The target was the bacterial CRISPR type III-A-associated protein Csm2.

Target sequence: MAFQHASLANGRWRTLSLAEQLGNIGSEVHRARLAQHTNEQRFLAARDRALELFELTLADPRWKGRLREIARVLEVFCDAVTGGKEYDSSLESLEKYFDHFALAARK

Starting nanobody, numbered sequentially: QVQLVETGGGLVQPGGSLRLSCTASGQSIYILSSNWVRQAPGKGLEWLSGISSVDGSTYYADSVKGRFTISRDNAKNTLYLQMNSLQPDDTAVYFCAKGAVVLVDGEPRLLFVAYWGQGTQVTVSS

The predicted pose of the binder on its target:
Amino acid sequence: MAFQHASLANGRWRTLSLAEQLGNIGSEVHRARLAQHTNEQRFLAARDRALELFELTLADPRWKGRLREIARVLEVFCDAVTGGKEYDSSLESLEKYFDHFALAARK
Amino acid sequence: QVQLVETGGGLVQPGGSLRLSCTASGQSIYILSSNWVRQAPGKGLEWLSGISSVDGSTYYADSVKGRFTISRDNAKNTLYLQMNSLQPDDTAVYFCAKGAVVLVDGEPRLLFVAYWGQGTQVTVSS
């Protein structure tokens, strides 16, 4: 389940592992994919929630050594939600990346 | 649909002050980082200031640090930029932007802009 801004201000996000954080982002990517061509309002809402969660993960000091990787994933996401013209990115292919972390987090 | 509307621009004498406002509709001002960016005549975009959506931390470009203050008011769904000690070099179109800001080596960088306002002109001239 994605965190709301007020919930995230309580520091709960920073108690999650990187895999758990990426799993939550992947849930919003999944919602964005489902809505991308069927419900613009839901699509934009999921995109914006994913962007917010990306900002939270990129601001987490524990991931300092991985910020370039995570920022690259964000760039791919931004390309996918704007039509894939820069990297030929799709939300489907990006979702597979996040599924790995969602599975790992449940262990 | 999300819209951002800037107001408060105008003509001011050197040393003067202005307060810019950016009112959001269709989305809370607290969702995504909120930023001010300007474009001086014949120049590219310059990021000035942002408020993190994560923790409300404020960031400033060195060019405006100490003179400009960013703030927001959730009840009015409005972002503000208080600009003091204005000089002719501050003449520009000022834009409100909502997007993702990251810290790169301790420096804020506006990575992605989801929404732009239309801009408001600020002219500093005697």

No experiments were used; all structures and binding effects are computational predictions.

## Round 1: L103->V

Binder L103, in CDR3, had no stable contact with the target. Swapping it for valine raised predicted affinity, and the variant became the working design. V103 made no stable contact either, but the pose shifted: binder F112 gained packing against target R47, while binder S53 lost a backbone hydrogen bond to target H5. The benefit was probably indirect.

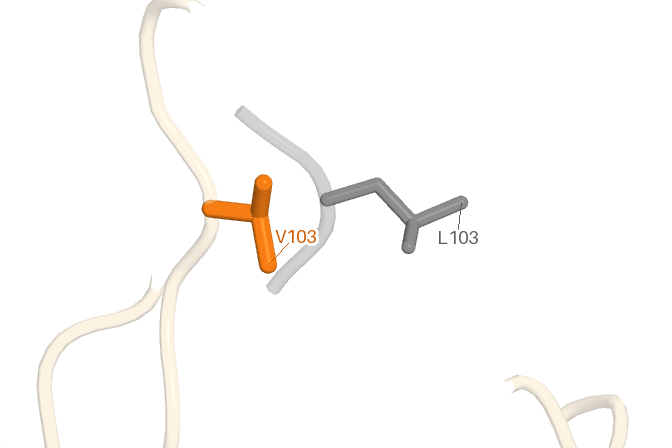
L103->V, with the old side chain gray and the new one orange; target residues, blue in other close-ups, are too distant to appear. These views use one predicted model apiece and draw its polar contacts as dashes; the text counts only contacts that most of the models share.

## Round 2: L32->T, A100->Y, A114->K

Binder L32 packed against target L51, while A100 grazed target L51 and E55, and A114 grazed target R47 and D48. Against the working design, the triple variant was predicted to bind far more weakly. It yielded no reliable pose. Lost hydrophobic contact or crowding at the alanine sites could have contributed.

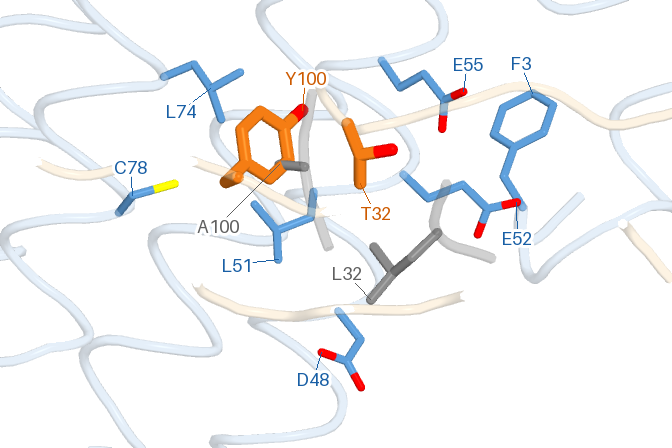
A100->Y and L32->T near target L51, E52 and E55.

## Round 3: I31->W

Binder I31, in CDR1, lay against target E52. The swap to tryptophan seemed to hurt predicted binding. W31 still packed against E52, so the contacts gave no clear explanation, although the large ring may have fitted poorly.

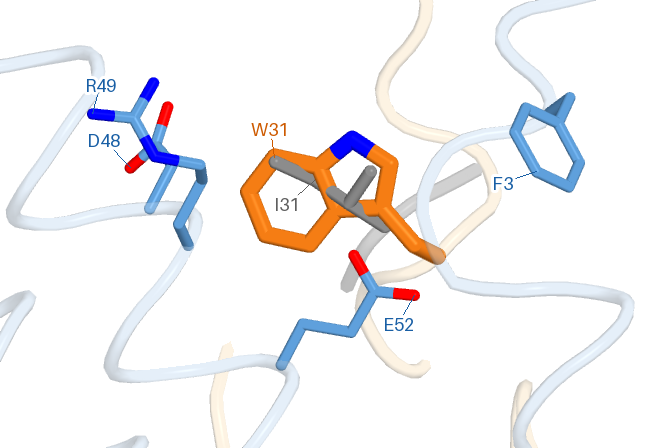
I31->W near target F3, D48, R49 and E52.

## Round 4: G99->V, R109->W, F112->G

In the binder's CDR3, G99 grazed target E55, R109 formed a salt bridge with target E75, and F112 nestled among target R47, L51, C78, V81 and T82. Together, the swaps sharply lowered predicted affinity. The variant could not be placed with confidence. Removing both a well-packed ring and a charge pair was a plausible cause, though no swap was isolated.

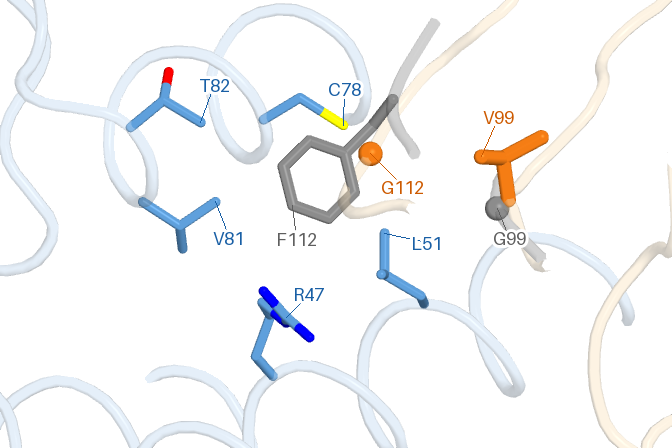
F112->G and G99->V, laid onto the earlier pose, with target R47, L51, C78, V81 and T82.

## Round 5: V54->L

Binder V54, in CDR2, rested against target E55, L56 and A59. The leucine variant was modelled as binding far more weakly than the working design, and no dependable pose emerged. Since leucine is also hydrophobic, its longer reach and different branching probably did not suit a snug site.

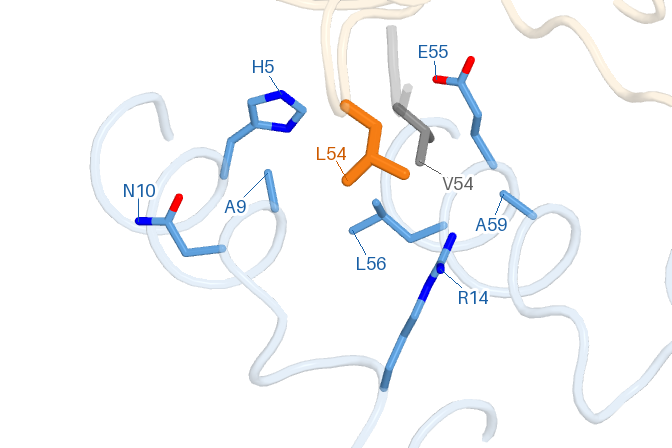
V54->L near target E55, L56 and A59.

## Round 6: Y30->W, D105->N, A114->F

Binder Y30 brushed target F3, D105 formed a salt bridge with target R68, and A114 lightly touched target R47 and D48. The combination appeared to hurt computed binding.

W30 still only brushed F3, and neutral N105 lost the salt bridge. F114 packed against target R47, L51, C78, V81 and T82, the patch used by binder F112, suggesting competition for space. In the shifted pose, binder S52 gained a hydrogen bond to target E55, but S33 lost its backbone bond to that residue. Binder V54 also lost contact with target A59, and R109 its salt bridge with target E75.

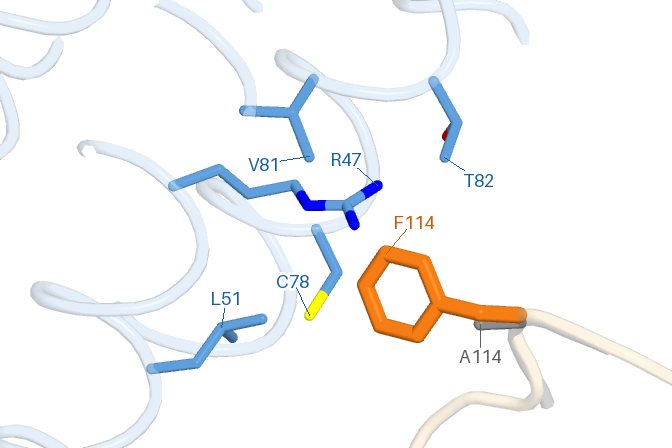
A114->F, with the old binder laid onto the new pose, beside target R47, L51, C78, V81 and T82.

## Round 7: I31->N

Binder I31, which packed against target E52, was swapped for polar asparagine. This left predicted affinity about unchanged, and the working design was retained. N31 kept the packing, although the pose shifted and binder S33 lost its backbone hydrogen bond to target E55. Position 31 apparently did not require a hydrophobic side chain.

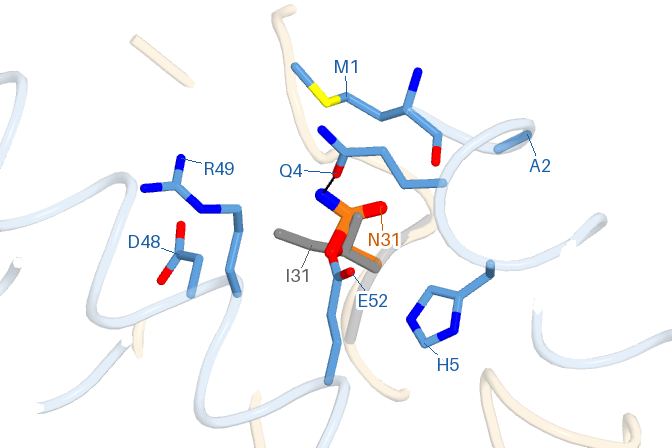
I31->N near target Q4, D48, R49 and E52.

## Round 8: Y115->I

Binder Y115, in CDR3, packed against target D48 and hydrogen-bonded to it. Relative to the working design, the isoleucine variant had much weaker predicted binding. Its placement was uncertain, but isoleucine lacks both the ring and the hydroxyl that probably suited tyrosine to this acidic site.

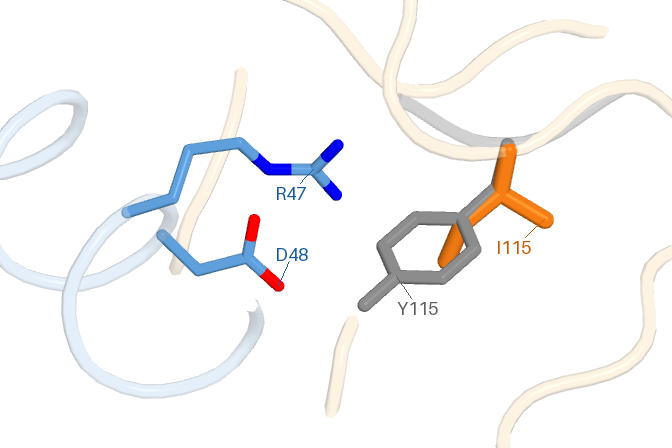
Y115->I, laid onto the earlier pose, with target R47 and D48.

## Round 9: Y30->N, I31->V, V104->I

Binder Y30 grazed target F3, I31 packed against target E52, and V104, in CDR3, lay against target R68. These swaps seemed to help predicted binding, and all were carried forward.

N30 lightly touched target H5 and E52, while V31 and I104 kept their predecessors' partners. Binder L32 gained packing against target E52, and V101 gained a backbone hydrogen bond to target E55. Smaller CDR1 side chains may have let the binder settle better, but no single swap could be credited.

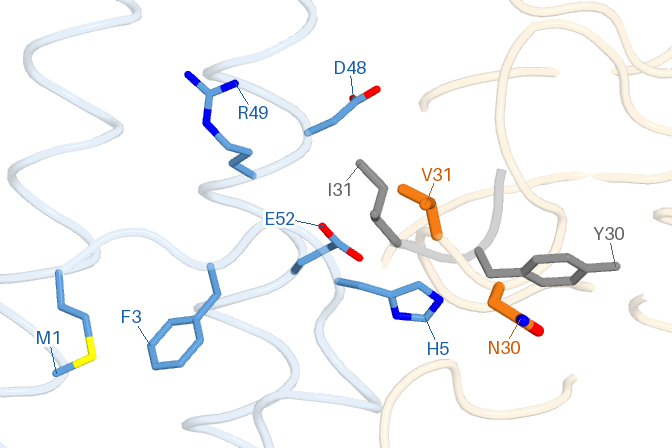
I31->V and Y30->N near target F3, H5 and E52.

## Round 10: V31->Y

Binder V31 sat against target E52. Swapping it for tyrosine lowered predicted affinity. Y31 nevertheless kept that contact, added packing against target D48 and hydrogen-bonded to the backbone of target R49. As with tryptophan, accommodating a bulky ring may have cost more than its contacts returned.

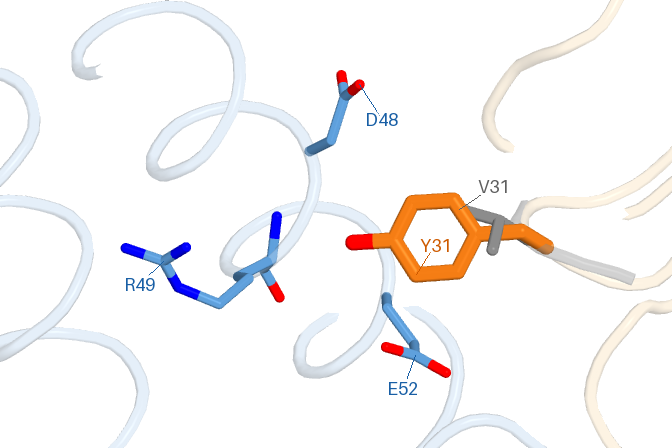
V31->Y near target D48, R49 and E52.

## Round 11: Q27->F

Binder Q27, in CDR1, hydrogen-bonded to target D48. The phenylalanine variant was expected to bind more weakly than the working design. F27 only grazed D48, and losing the amide donor probably loosened the wider interface. Binder L32 and L111 lost packing against target E52 and L74, respectively, and V101 lost its backbone bond to target E55.

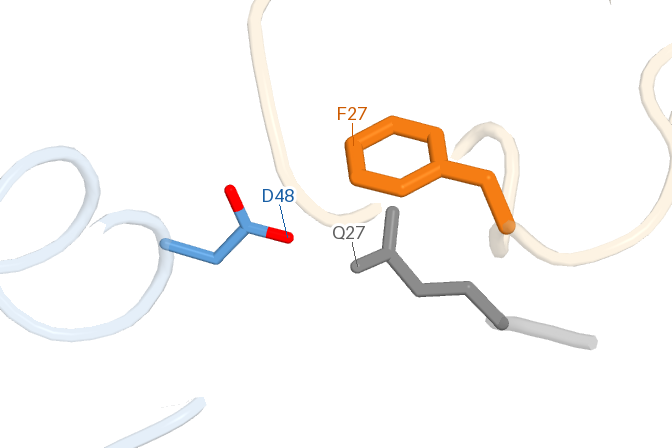
Q27->F beside target D48.

## Round 12: L32->S, V54->Y, L111->A

Binder L32 contacted target L51 and E52, V54 contacted target E55, L56 and A59, and L111 contacted target L74 and E75. The combination appeared to hurt predicted binding severely, and it gave no trustworthy pose. Shortening the leucines probably removed packing, while tyrosine may have overfilled position 54; these effects could not be separated.

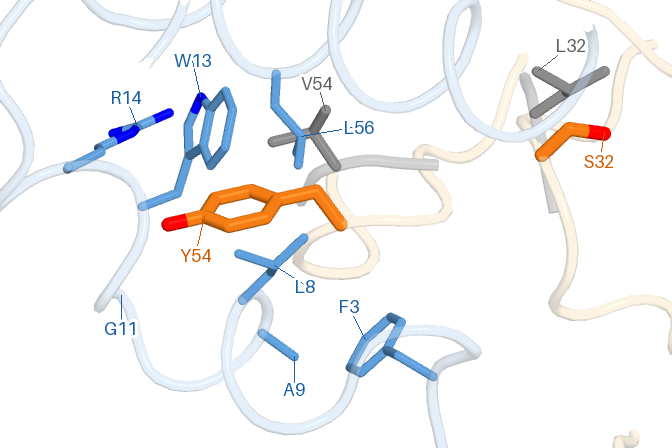
V54->Y and L32->S, with target residues including F3, W13, R14 and L56.

## Round 13: V54->I, R109->I, A114->G

Binder V54 packed against target E55, L56 and A59, R109 paired with target E75, and A114 skimmed target R47 and D48. The swaps greatly lowered computed affinity. I54 no longer packed against A59, I109 had no stable contact, and G114 skimmed only R47. Binder V31 and L32 also lost packing against target E52. The missing salt bridge and extra bulk at position 54 were both plausible contributors.

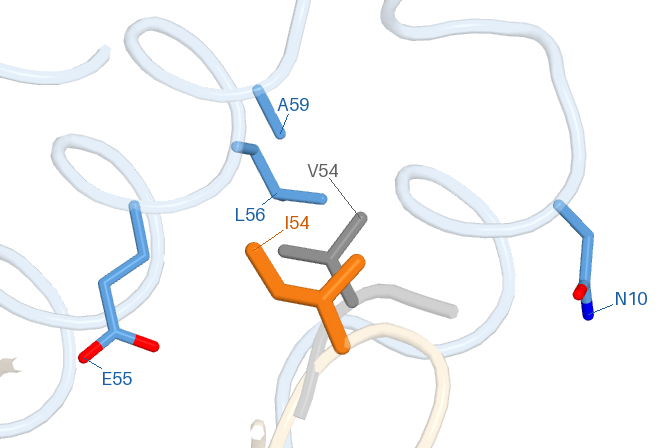
V54->I near target N10, E55, L56 and A59.

## Round 14: V101->L

Binder V101, in CDR3, hydrogen-bonded through its backbone to target E55. The leucine variant was predicted to bind more tightly than the working design and replaced it. L101 kept the bond, while binder I104 lost packing against target R68. These contacts did not explain the gain.

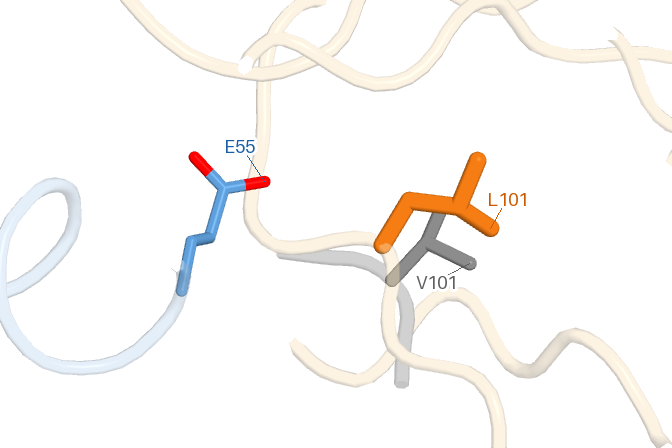
V101->L beside target E55.

## Round 15: L101->I

Binder L101, with its backbone bond to target E55, was swapped for its isomer isoleucine. This seemed to hurt modelled binding. The bond persisted, and binder A100 even gained packing against E55. Isoleucine and valine both branch next to the backbone, which may have suited this loop less well than leucine's shape.

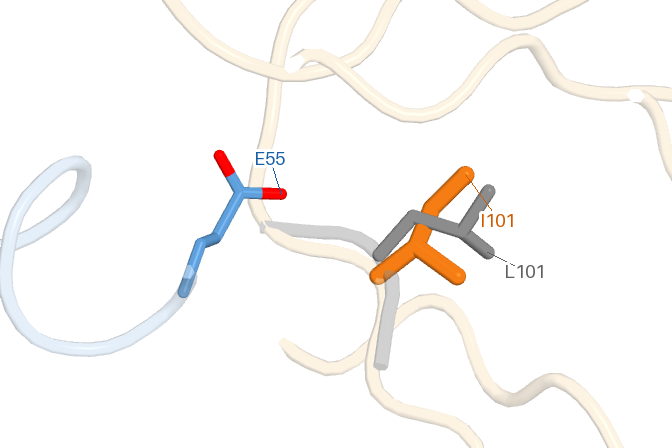
L101->I beside target E55.

## Round 16: Q27->Y

Binder Q27 hydrogen-bonded to target D48. The swap to tyrosine reduced predicted affinity. Y27 made only glancing contact with D48, and binder Y115 lost a hydrogen bond to target R47. Despite its hydroxyl, the rigid ring apparently could not reproduce the geometry of glutamine's flexible amide.

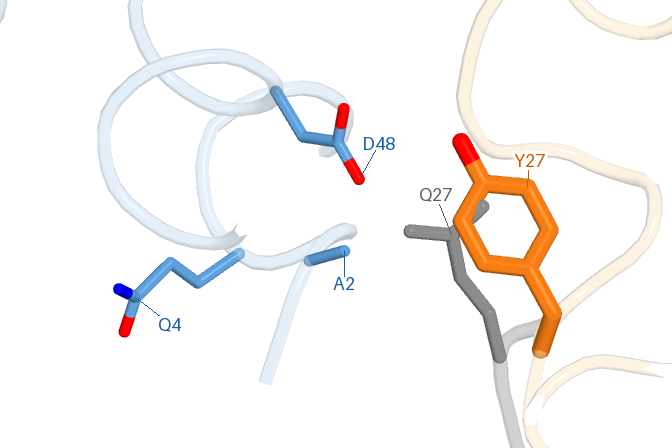
Q27->Y near target A2, Q4 and D48.

## Final design and target preferences

The best design came from round 14 and carried Y30->N, I31->V, V101->L, L103->V and V104->I. It was predicted to bind far better than the start, with a confidently modelled interface.

Final sequence: QVQLVETGGGLVQPGGSLRLSCTASGQSINVLSSNWVRQAPGKGLEWLSGISSVDGSTYYADSVKGRFTISRDNAKNTLYLQMNSLQPDDTAVYFCAKGALVVIDGEPRLLFVAYWGQGTQVTVSS

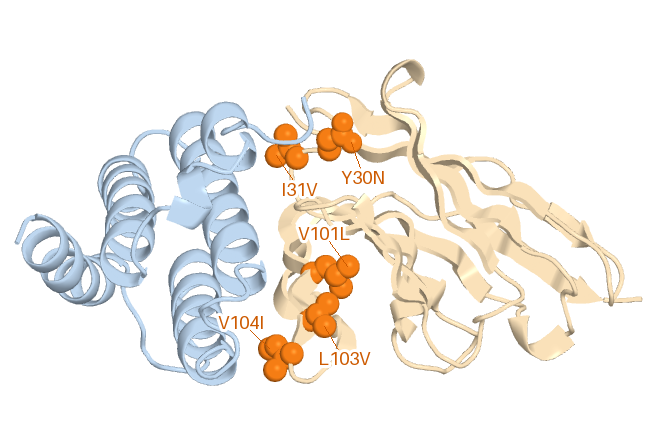
The final complex, with the target pale blue, the binder pale orange and side chains that differ from the start as orange spheres.

The predictions favored polar partners for the target's acidic helical surface. Binder Q27 and Y115 hydrogen-bonded to target D48, with Y115 also bonding to target R47. Binder S33, S53 and the L101 backbone engaged target E55, and positively charged R109 paired with target E75.

They also favored closely fitted hydrophobic side chains. The binder's F112 ring covered the patch around target L51, C78 and V81, while binder L32, V102 and L111 packed against target L51, L58 and L74, respectively. Compact valine was preferred at binder position 54, leucine at 101 and valine at 103. Support for keeping L32, R109, L111 and F112 came only from contacts and combined swaps.

The predictions argued against aromatic rings at binder positions 27 and 31, added bulk at 54, and loss of the tyrosine at 115. Overall, they favored modestly sized side chains that preserved the hydrogen bonds to target D48 and E55 over larger ones that merely added contact.